User: The target is the ATP-dependent Clp protease ATP-binding subunit ClpB, from Bacillota.

Target sequence: MKLFRIQSKEEKRLDEIIGRLQMNLSNNYKDSAQANLAELRETYDEMCSQGKLKEKPKTEYGLKLAVYAEKLKGYSHKDQKPYWH

Starting minibinder: SFEHILRVIVYAFAAIAEFFGNMSRRFREILAAFAEPVDSGKATRESAKKFLSALKGLKDPDDRKGTRYGIRFIEGFLGEEDRKEFEELANS

Backbone model:
Amino acid sequence: MKLFRIQSKEEKRLDEIIGRLQMNLSNNYKDSAQANLAELRETYDEMCSQGKLKEKPKTEYGLKLAVYAEKLKGYSHKDQKPYWH
Amino acid sequence: SFEHILRVIVYAFAAIAEFFGNMSRRFREILAAFAEPVDSGKATRESAKKFLSALKGLKDPDDRKGTRYGIRFIEGFLGEEDRKEFEELANS
């Protein structure tokens, strides 16, 4: 759920990466989801260094990055069947 | 600083609800009921305490996991002074 709806060009770009990340997770494509997370982190850090994110979206997406990183750690633990047994 | 804490709480749990996908309807309703007064600047310390207590009282295993993760993320995100104030809210 998104409490505050501010849609800048930067936020749309971040949301596009998030959408791909969510799609790959829903399909159990762990490696692709990890790549999307890395892309999100790089893009977010670049935008912050360039002063392109105001305080509110900077906080919102920073927290999203932390949540997604934790989810991907837990996701790899029990969500895939072992196929070599 | 207090308003920052409230926004961090809302954003953290909103991200959990959006991305974990397994949060119950009850979890989402509790979050929405807190998020609205935060957005309008009307939320109070009591509002935040009731919100955190309500989430901690949920019995669904996914809701409990999401609540634990949310609290952990908030504690890691906040600076030392704000974290201390947040922990007071969460432990009341």

Expert: All structures and binding effects discussed here are computed predictions, not measurements.

User: The first design combines Phe19→Tyr and Tyr69→Arg. Binder Phe19, in helix 1, touches target Leu21, Gln22, Leu25, Tyr68 and Lys71; binder Tyr69, in helix 4, touches target Glu70. Does the pair weaken the interaction?

Expert: No, the predicted interaction is essentially unaffected, so the start remains the reference. Tyr19 meets target Lys64, Val67 and Tyr68 and makes a backbone hydrogen bond to Lys71, while Arg69 finds no lasting partner. Gains and losses may cancel.

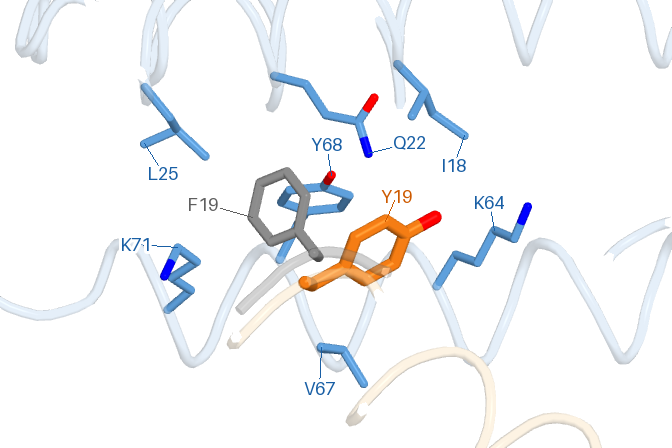
Binder Phe19→Tyr, old side chain gray and new orange, with target residues including Lys64, Tyr68 and Lys71 in blue. The close-ups each come from a single predicted structure, whose polar contacts are dashed; the description keeps to bonds found in a majority of the models.

User: Binder Arg7, in helix 1, sits near the like-charged target Lys56, and Phe77, in helix 4, rests on target Thr59 and Leu63. What's the verdict on Arg7→Val with Phe77→Met?

Expert: Indifferent: no real change in predicted binding. The binder shifts, with Val7 grazing Thr59 and Met77 retaining Leu63. Methionine may be hydrophobic enough to stand in for the ring.

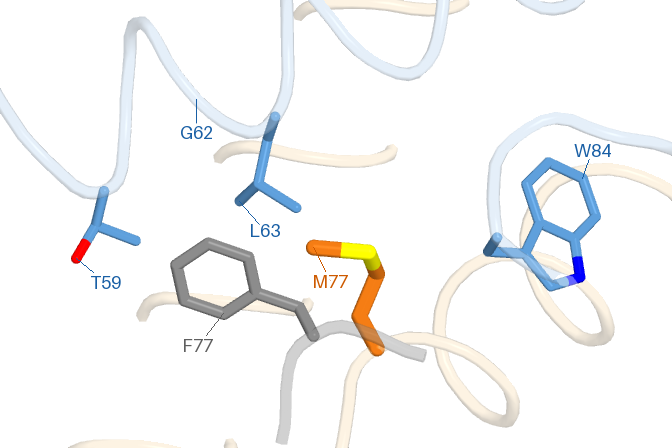
Binder Phe77→Met with target Thr59, Gly62, Leu63 and Trp84.

User: Binder Ala35, in helix 2, just brushes target Met1. Does Ala35→Leu cost us anything?

Expert: No cost; modelled binding holds. Leu35 makes no consistent target contact, so its extra hydrophobic surface seems to go unused.

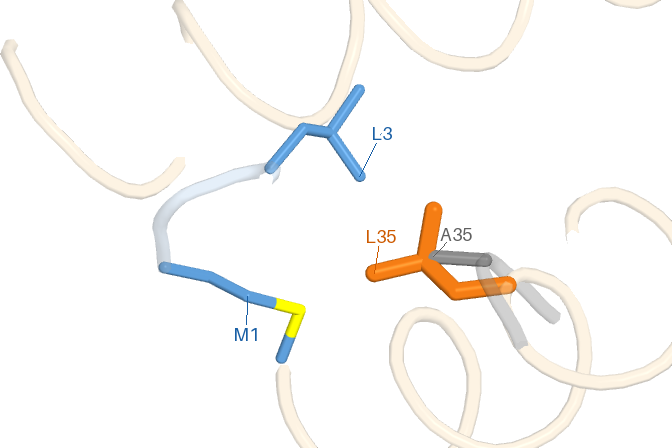
Binder Ala35→Leu with target Met1 and Leu3.

User: Binder Leu31, also in helix 2, has no regular partner on the target. Does Leu31→His weaken the interaction?

Expert: Yes, it is predicted to, and the binder cannot be placed reliably. Interface contacts don't explain this; a polar ring might disturb the binder's own packing.

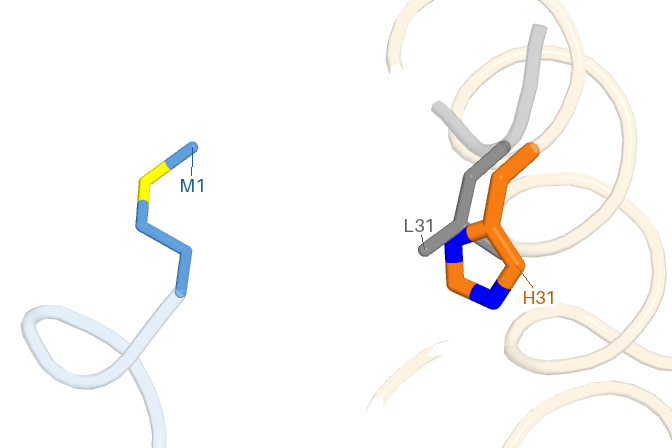
Binder Leu31→His with target Met1.

User: Binder Ala12, in helix 1, lightly touches target Leu63 and Val67. What's the verdict on Ala12→Phe?

Expert: Unfavorable: weaker predicted binding, with no dependable bound arrangement. The helices probably approach too closely here to admit a phenyl ring.

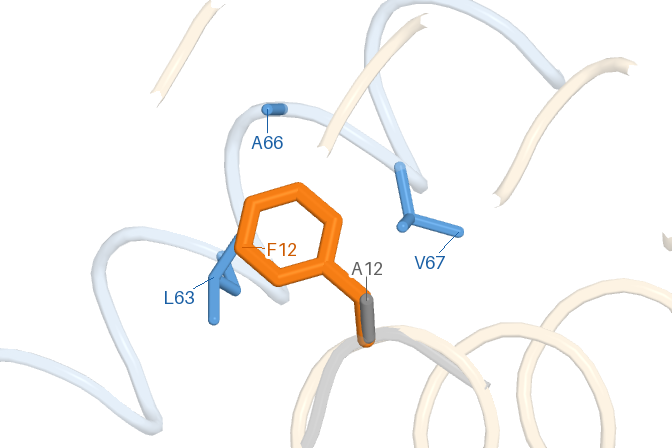
Binder Ala12→Phe, laid onto the reference pose, with target Leu63, Ala66 and Val67.

User: Binder His4, early in helix 1, skims target Thr59. Does His4→Asn cost any binding?

Expert: No, binding is expected to hold. Asn4 skims Thr59 too, suggesting that this edge position accepts either polar side chain. The reference is still the start.

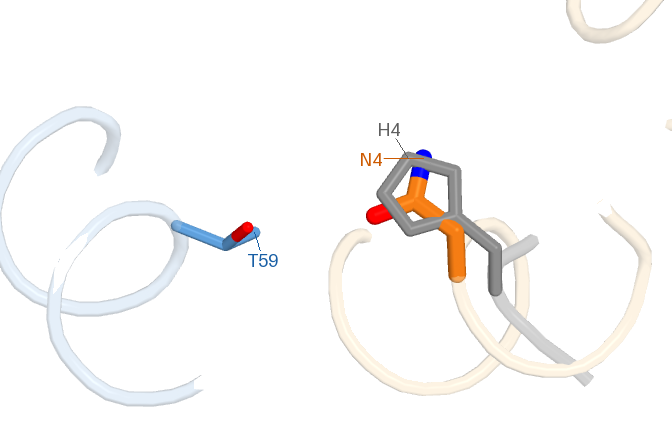
Binder His4→Asn with target Thr59.

User: In binder helix 1, Ala17 has no lasting target contact and Phe20 leans on target Lys71. Does Ala17→Leu with Phe20→Val weaken the interaction?

Expert: No, the predicted interaction tightens, and both changes enter the reference. Neither new residue holds onto the target, but the binder repositions and its Tyr69 reaches target Trp84. The benefit may be indirect, and neither change can be credited alone.

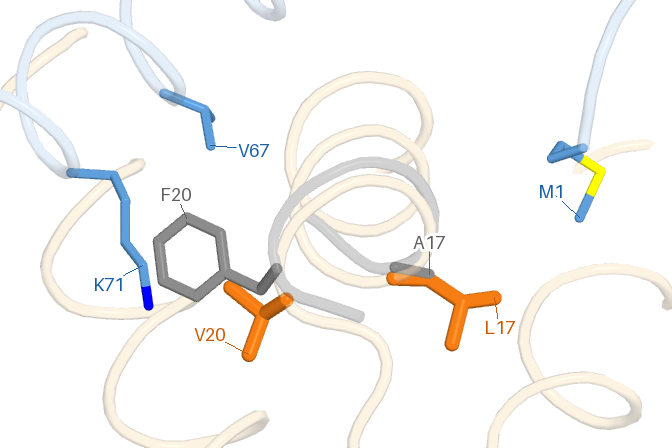
Binder Phe20→Val and Ala17→Leu with target Met1, Val67 and Lys71.

User: Binder Glu18, in helix 1, now hydrogen-bonds to target Gln22 and forms a salt bridge with Lys64. Binder Asp39, in helix 2, pairs with target Lys56. What's the verdict on Glu18→Asp with Asp39→Ser?

Expert: Unfavorable: computed binding is weaker, and the binder's placement becomes uncertain. Aspartate shortens one acid's reach and serine removes the other's charge, so either salt bridge could suffer.

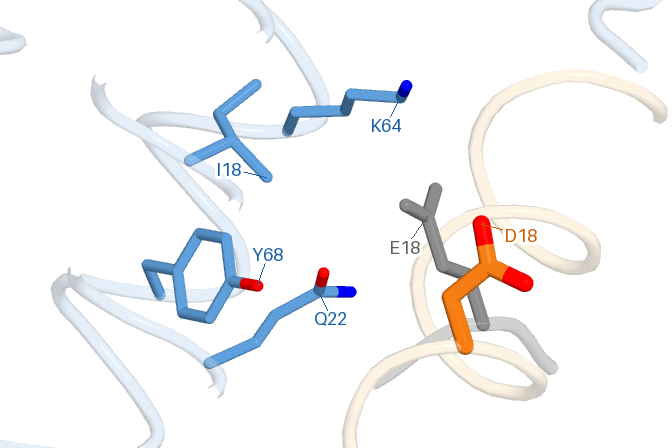
Binder Glu18→Asp with target Ile18, Gln22, Lys64 and Tyr68.

User: Binder Tyr69 lies against target Glu70, Pro82 and Trp84. Does Tyr69→Leu cost us anything?

Expert: No cost; predicted binding holds, and the reference keeps tyrosine. Leu69 lets go of the target, but binder Arg72 gains a salt bridge to Glu70 and binder Phe77 adds contacts, which may compensate.

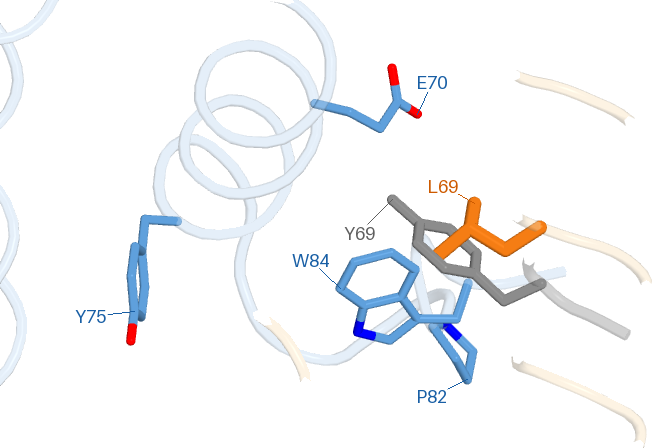
Binder Tyr69→Leu with target Glu70, Tyr75, Pro82 and Trp84.

User: Take binder Glu18 alone, the partner of target Gln22 and Lys64. Does Glu18→Ser weaken the interaction?

Expert: Yes, the modelled interaction weakens, leaving no trustworthy pose. Serine is short and neutral, and pairing with Lys64 probably takes a long, negatively charged side chain.

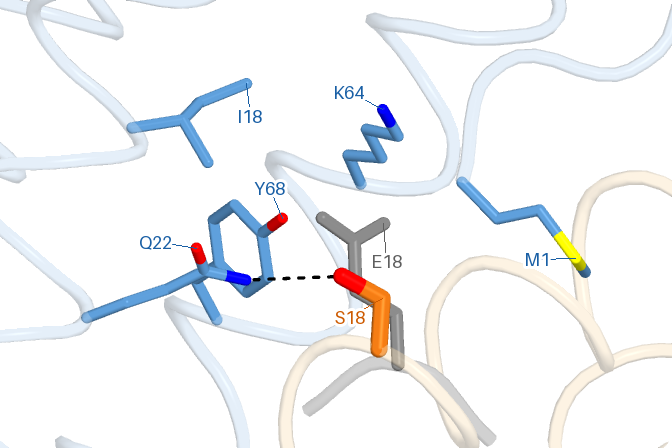
Binder Glu18→Ser with target residues including Gln22, Lys64 and Tyr68.

User: Binder Ala14, in helix 1, only grazes target Met1. What's the verdict on Ala14→Trp?

Expert: Unfavorable: weaker binding is predicted. No clear bound structure emerges, so it is only an inference that the bulky indole crowds the target's first residue.

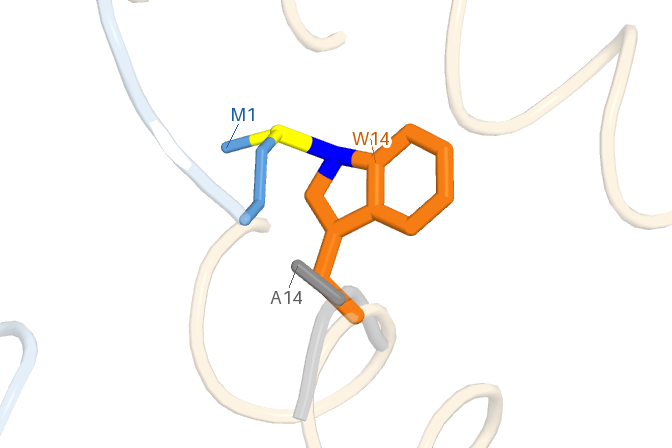
Binder Ala14→Trp with target Met1.

User: Binder Phe73, in helix 4, covers target Leu63, Ala66 and Val67. Does Phe73→Ile cost us anything?

Expert: No, it gains a great deal of predicted binding and joins the reference. Ile73 sits on target Ala66, Val67 and Glu70, and binder Tyr69 now hydrogen-bonds to the target backbone at Val67 and Lys71. A more compact hydrophobic side chain likely lets helix 4 seat better.

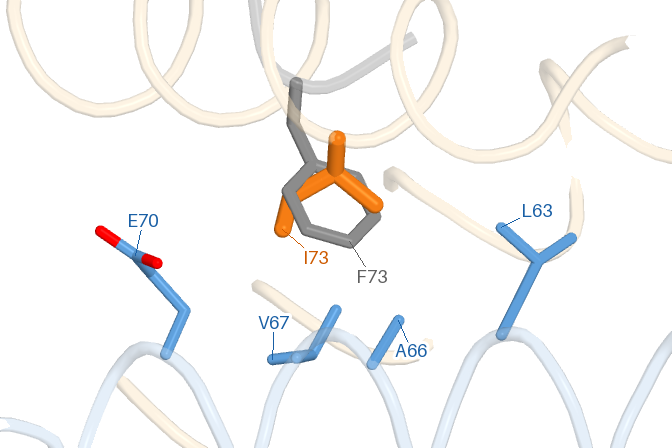
Binder Phe73→Ile with target Leu63, Ala66, Val67 and Glu70.

User: Binder Phe77 now lies across target Thr59, Gly62 and Leu63. Does Phe77→Asp weaken the interaction?

Expert: Yes, severely in the prediction, and the binder has no well-defined position. Burying a charge against this largely nonpolar patch is probably costly, which fits the earlier tolerance of methionine.

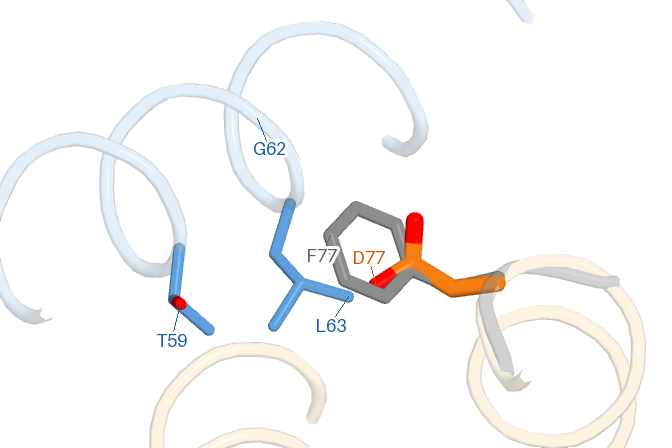
Binder Phe77→Asp, laid onto the reference pose, with target Thr59, Gly62 and Leu63.

User: Binder Val8, in helix 1, presses on target Leu63. What's the verdict on Val8→Leu?

Expert: Strongly unfavorable: much weaker computed binding, without a reliable pose. Both residues are hydrophobic, so shape is the likely cause: leucine reaches farther and may push the helices apart.

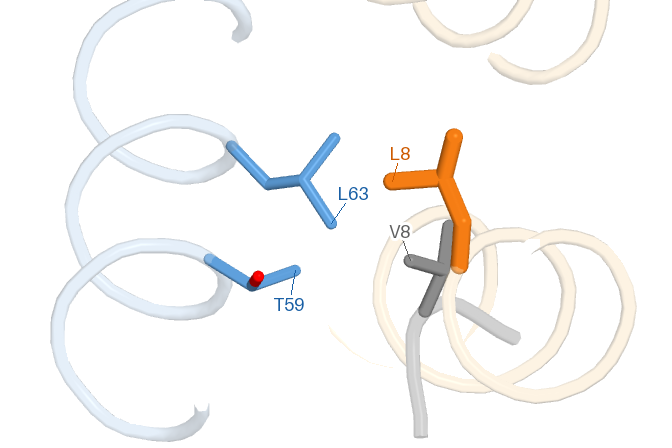
Binder Val8→Leu with target Thr59 and Leu63.

User: Binder Ile73 contacts target Ala66, Val67 and Glu70. Does Ile73→Ser cost any binding?

Expert: Yes, much of the predicted binding is lost. Ser73 still touches Ala66 and Val67, but binder Tyr69 loses both hydrogen bonds to the target backbone. A small polar residue presumably covers this hydrophobic spot poorly.

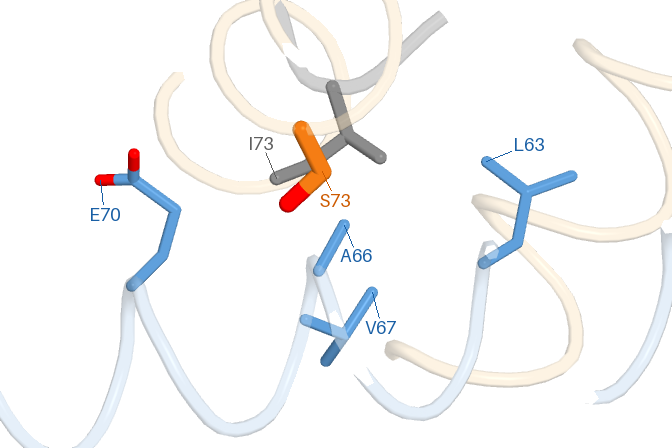
Binder Ile73→Ser with target Leu63, Ala66, Val67 and Glu70.

User: Binder Arg7 rests against target Lys56, and binder Phe19 against target Gln22, Leu25, Val67, Tyr68 and Lys71. Does Arg7→Lys with Phe19→Tyr weaken the interaction?

Expert: Yes, the modelled interaction weakens sharply. The binder shifts, Lys7 disengages, and Tyr19 touches target Gln22, Lys64 and Tyr68. Tyrosine is tolerated in the first design, so the loss could reflect the lysine, the combination or the altered reference.

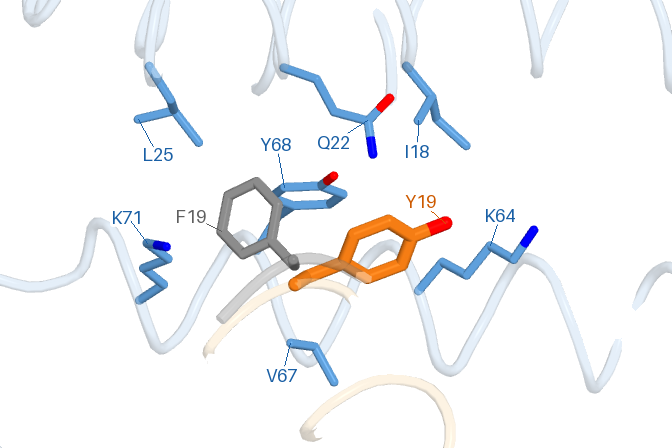
Binder Phe19→Tyr with target residues including Gln22, Lys64 and Tyr68.

User: In binder helix 1, Val8 touches target Leu63 and Ala15 touches target Lys64 and Val67. What's the verdict on Val8→Ile with Ala15→Val?

Expert: Unfavorable: far weaker predicted binding. Both positions keep their partners, so contacts alone don't explain it. Added bulk at either could strain a snug fit.

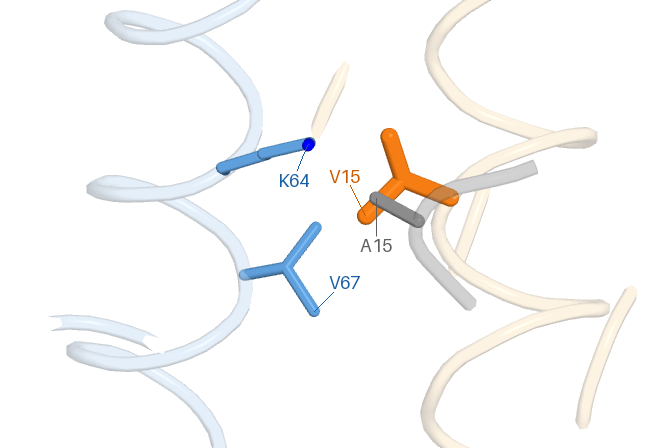
Binder Ala15→Val with target Lys64 and Val67.

User: Binder Phe19 still spans target Gln22, Leu25, Val67, Tyr68 and Lys71. Does Phe19→Ile cost us anything?

Expert: No, it gains predicted binding and becomes the reference. Ile19 settles on target Lys64, Val67 and Tyr68, while binder Ala12 and Ala14 engage target Leu63 and Met1, respectively. Dropping the ring may let helix 1 lie closer.

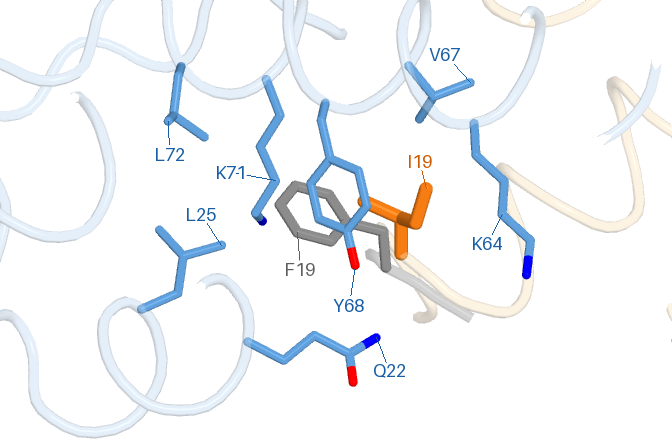
Binder Phe19→Ile with target residues including Lys64, Val67 and Tyr68.

User: Which design is best overall?

Expert: The one carrying Ala17→Leu, Phe19→Ile, Phe20→Val and Phe73→Ile. It is predicted to bind far better than the start, with a confidently modelled interface.

Final sequence: SFEHILRVIVYAFAAILEIVGNMSRRFREILAAFAEPVDSGKATRESAKKFLSALKGLKDPDDRKGTRYGIRIIEGFLGEEDRKEFEELANS

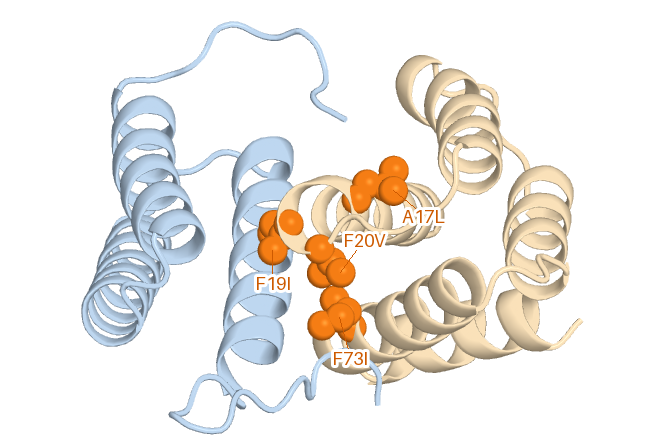
The final complex, target pale blue and binder pale orange, with side chains that differ from the start as orange spheres.

User: What does this target want from a binder?

Expert: The predictions favor close hydrophobic packing of binder helices 1 and 4 along the target helix bearing Leu63 and Val67. On the binder, that means isoleucine over phenylalanine at 19 and 73, a sizeable nonpolar residue at 77, valine at 8, and alanine at 12, 14 and possibly 15. Binder Tyr11 and Ile16 also line the interface, though neither is varied, and Leu17 with Val20 is favored as a pair.

Among polar contacts, the predictions favor keeping binder Glu18 opposite target Lys64. Binder Tyr69 and Arg72 engage the region around target Glu70, although the tyrosine is replaceable in earlier designs. Avoid extra bulk where helix 1 lies close to the target, serine at binder positions 18 and 73, aspartate at 77 and histidine at 31.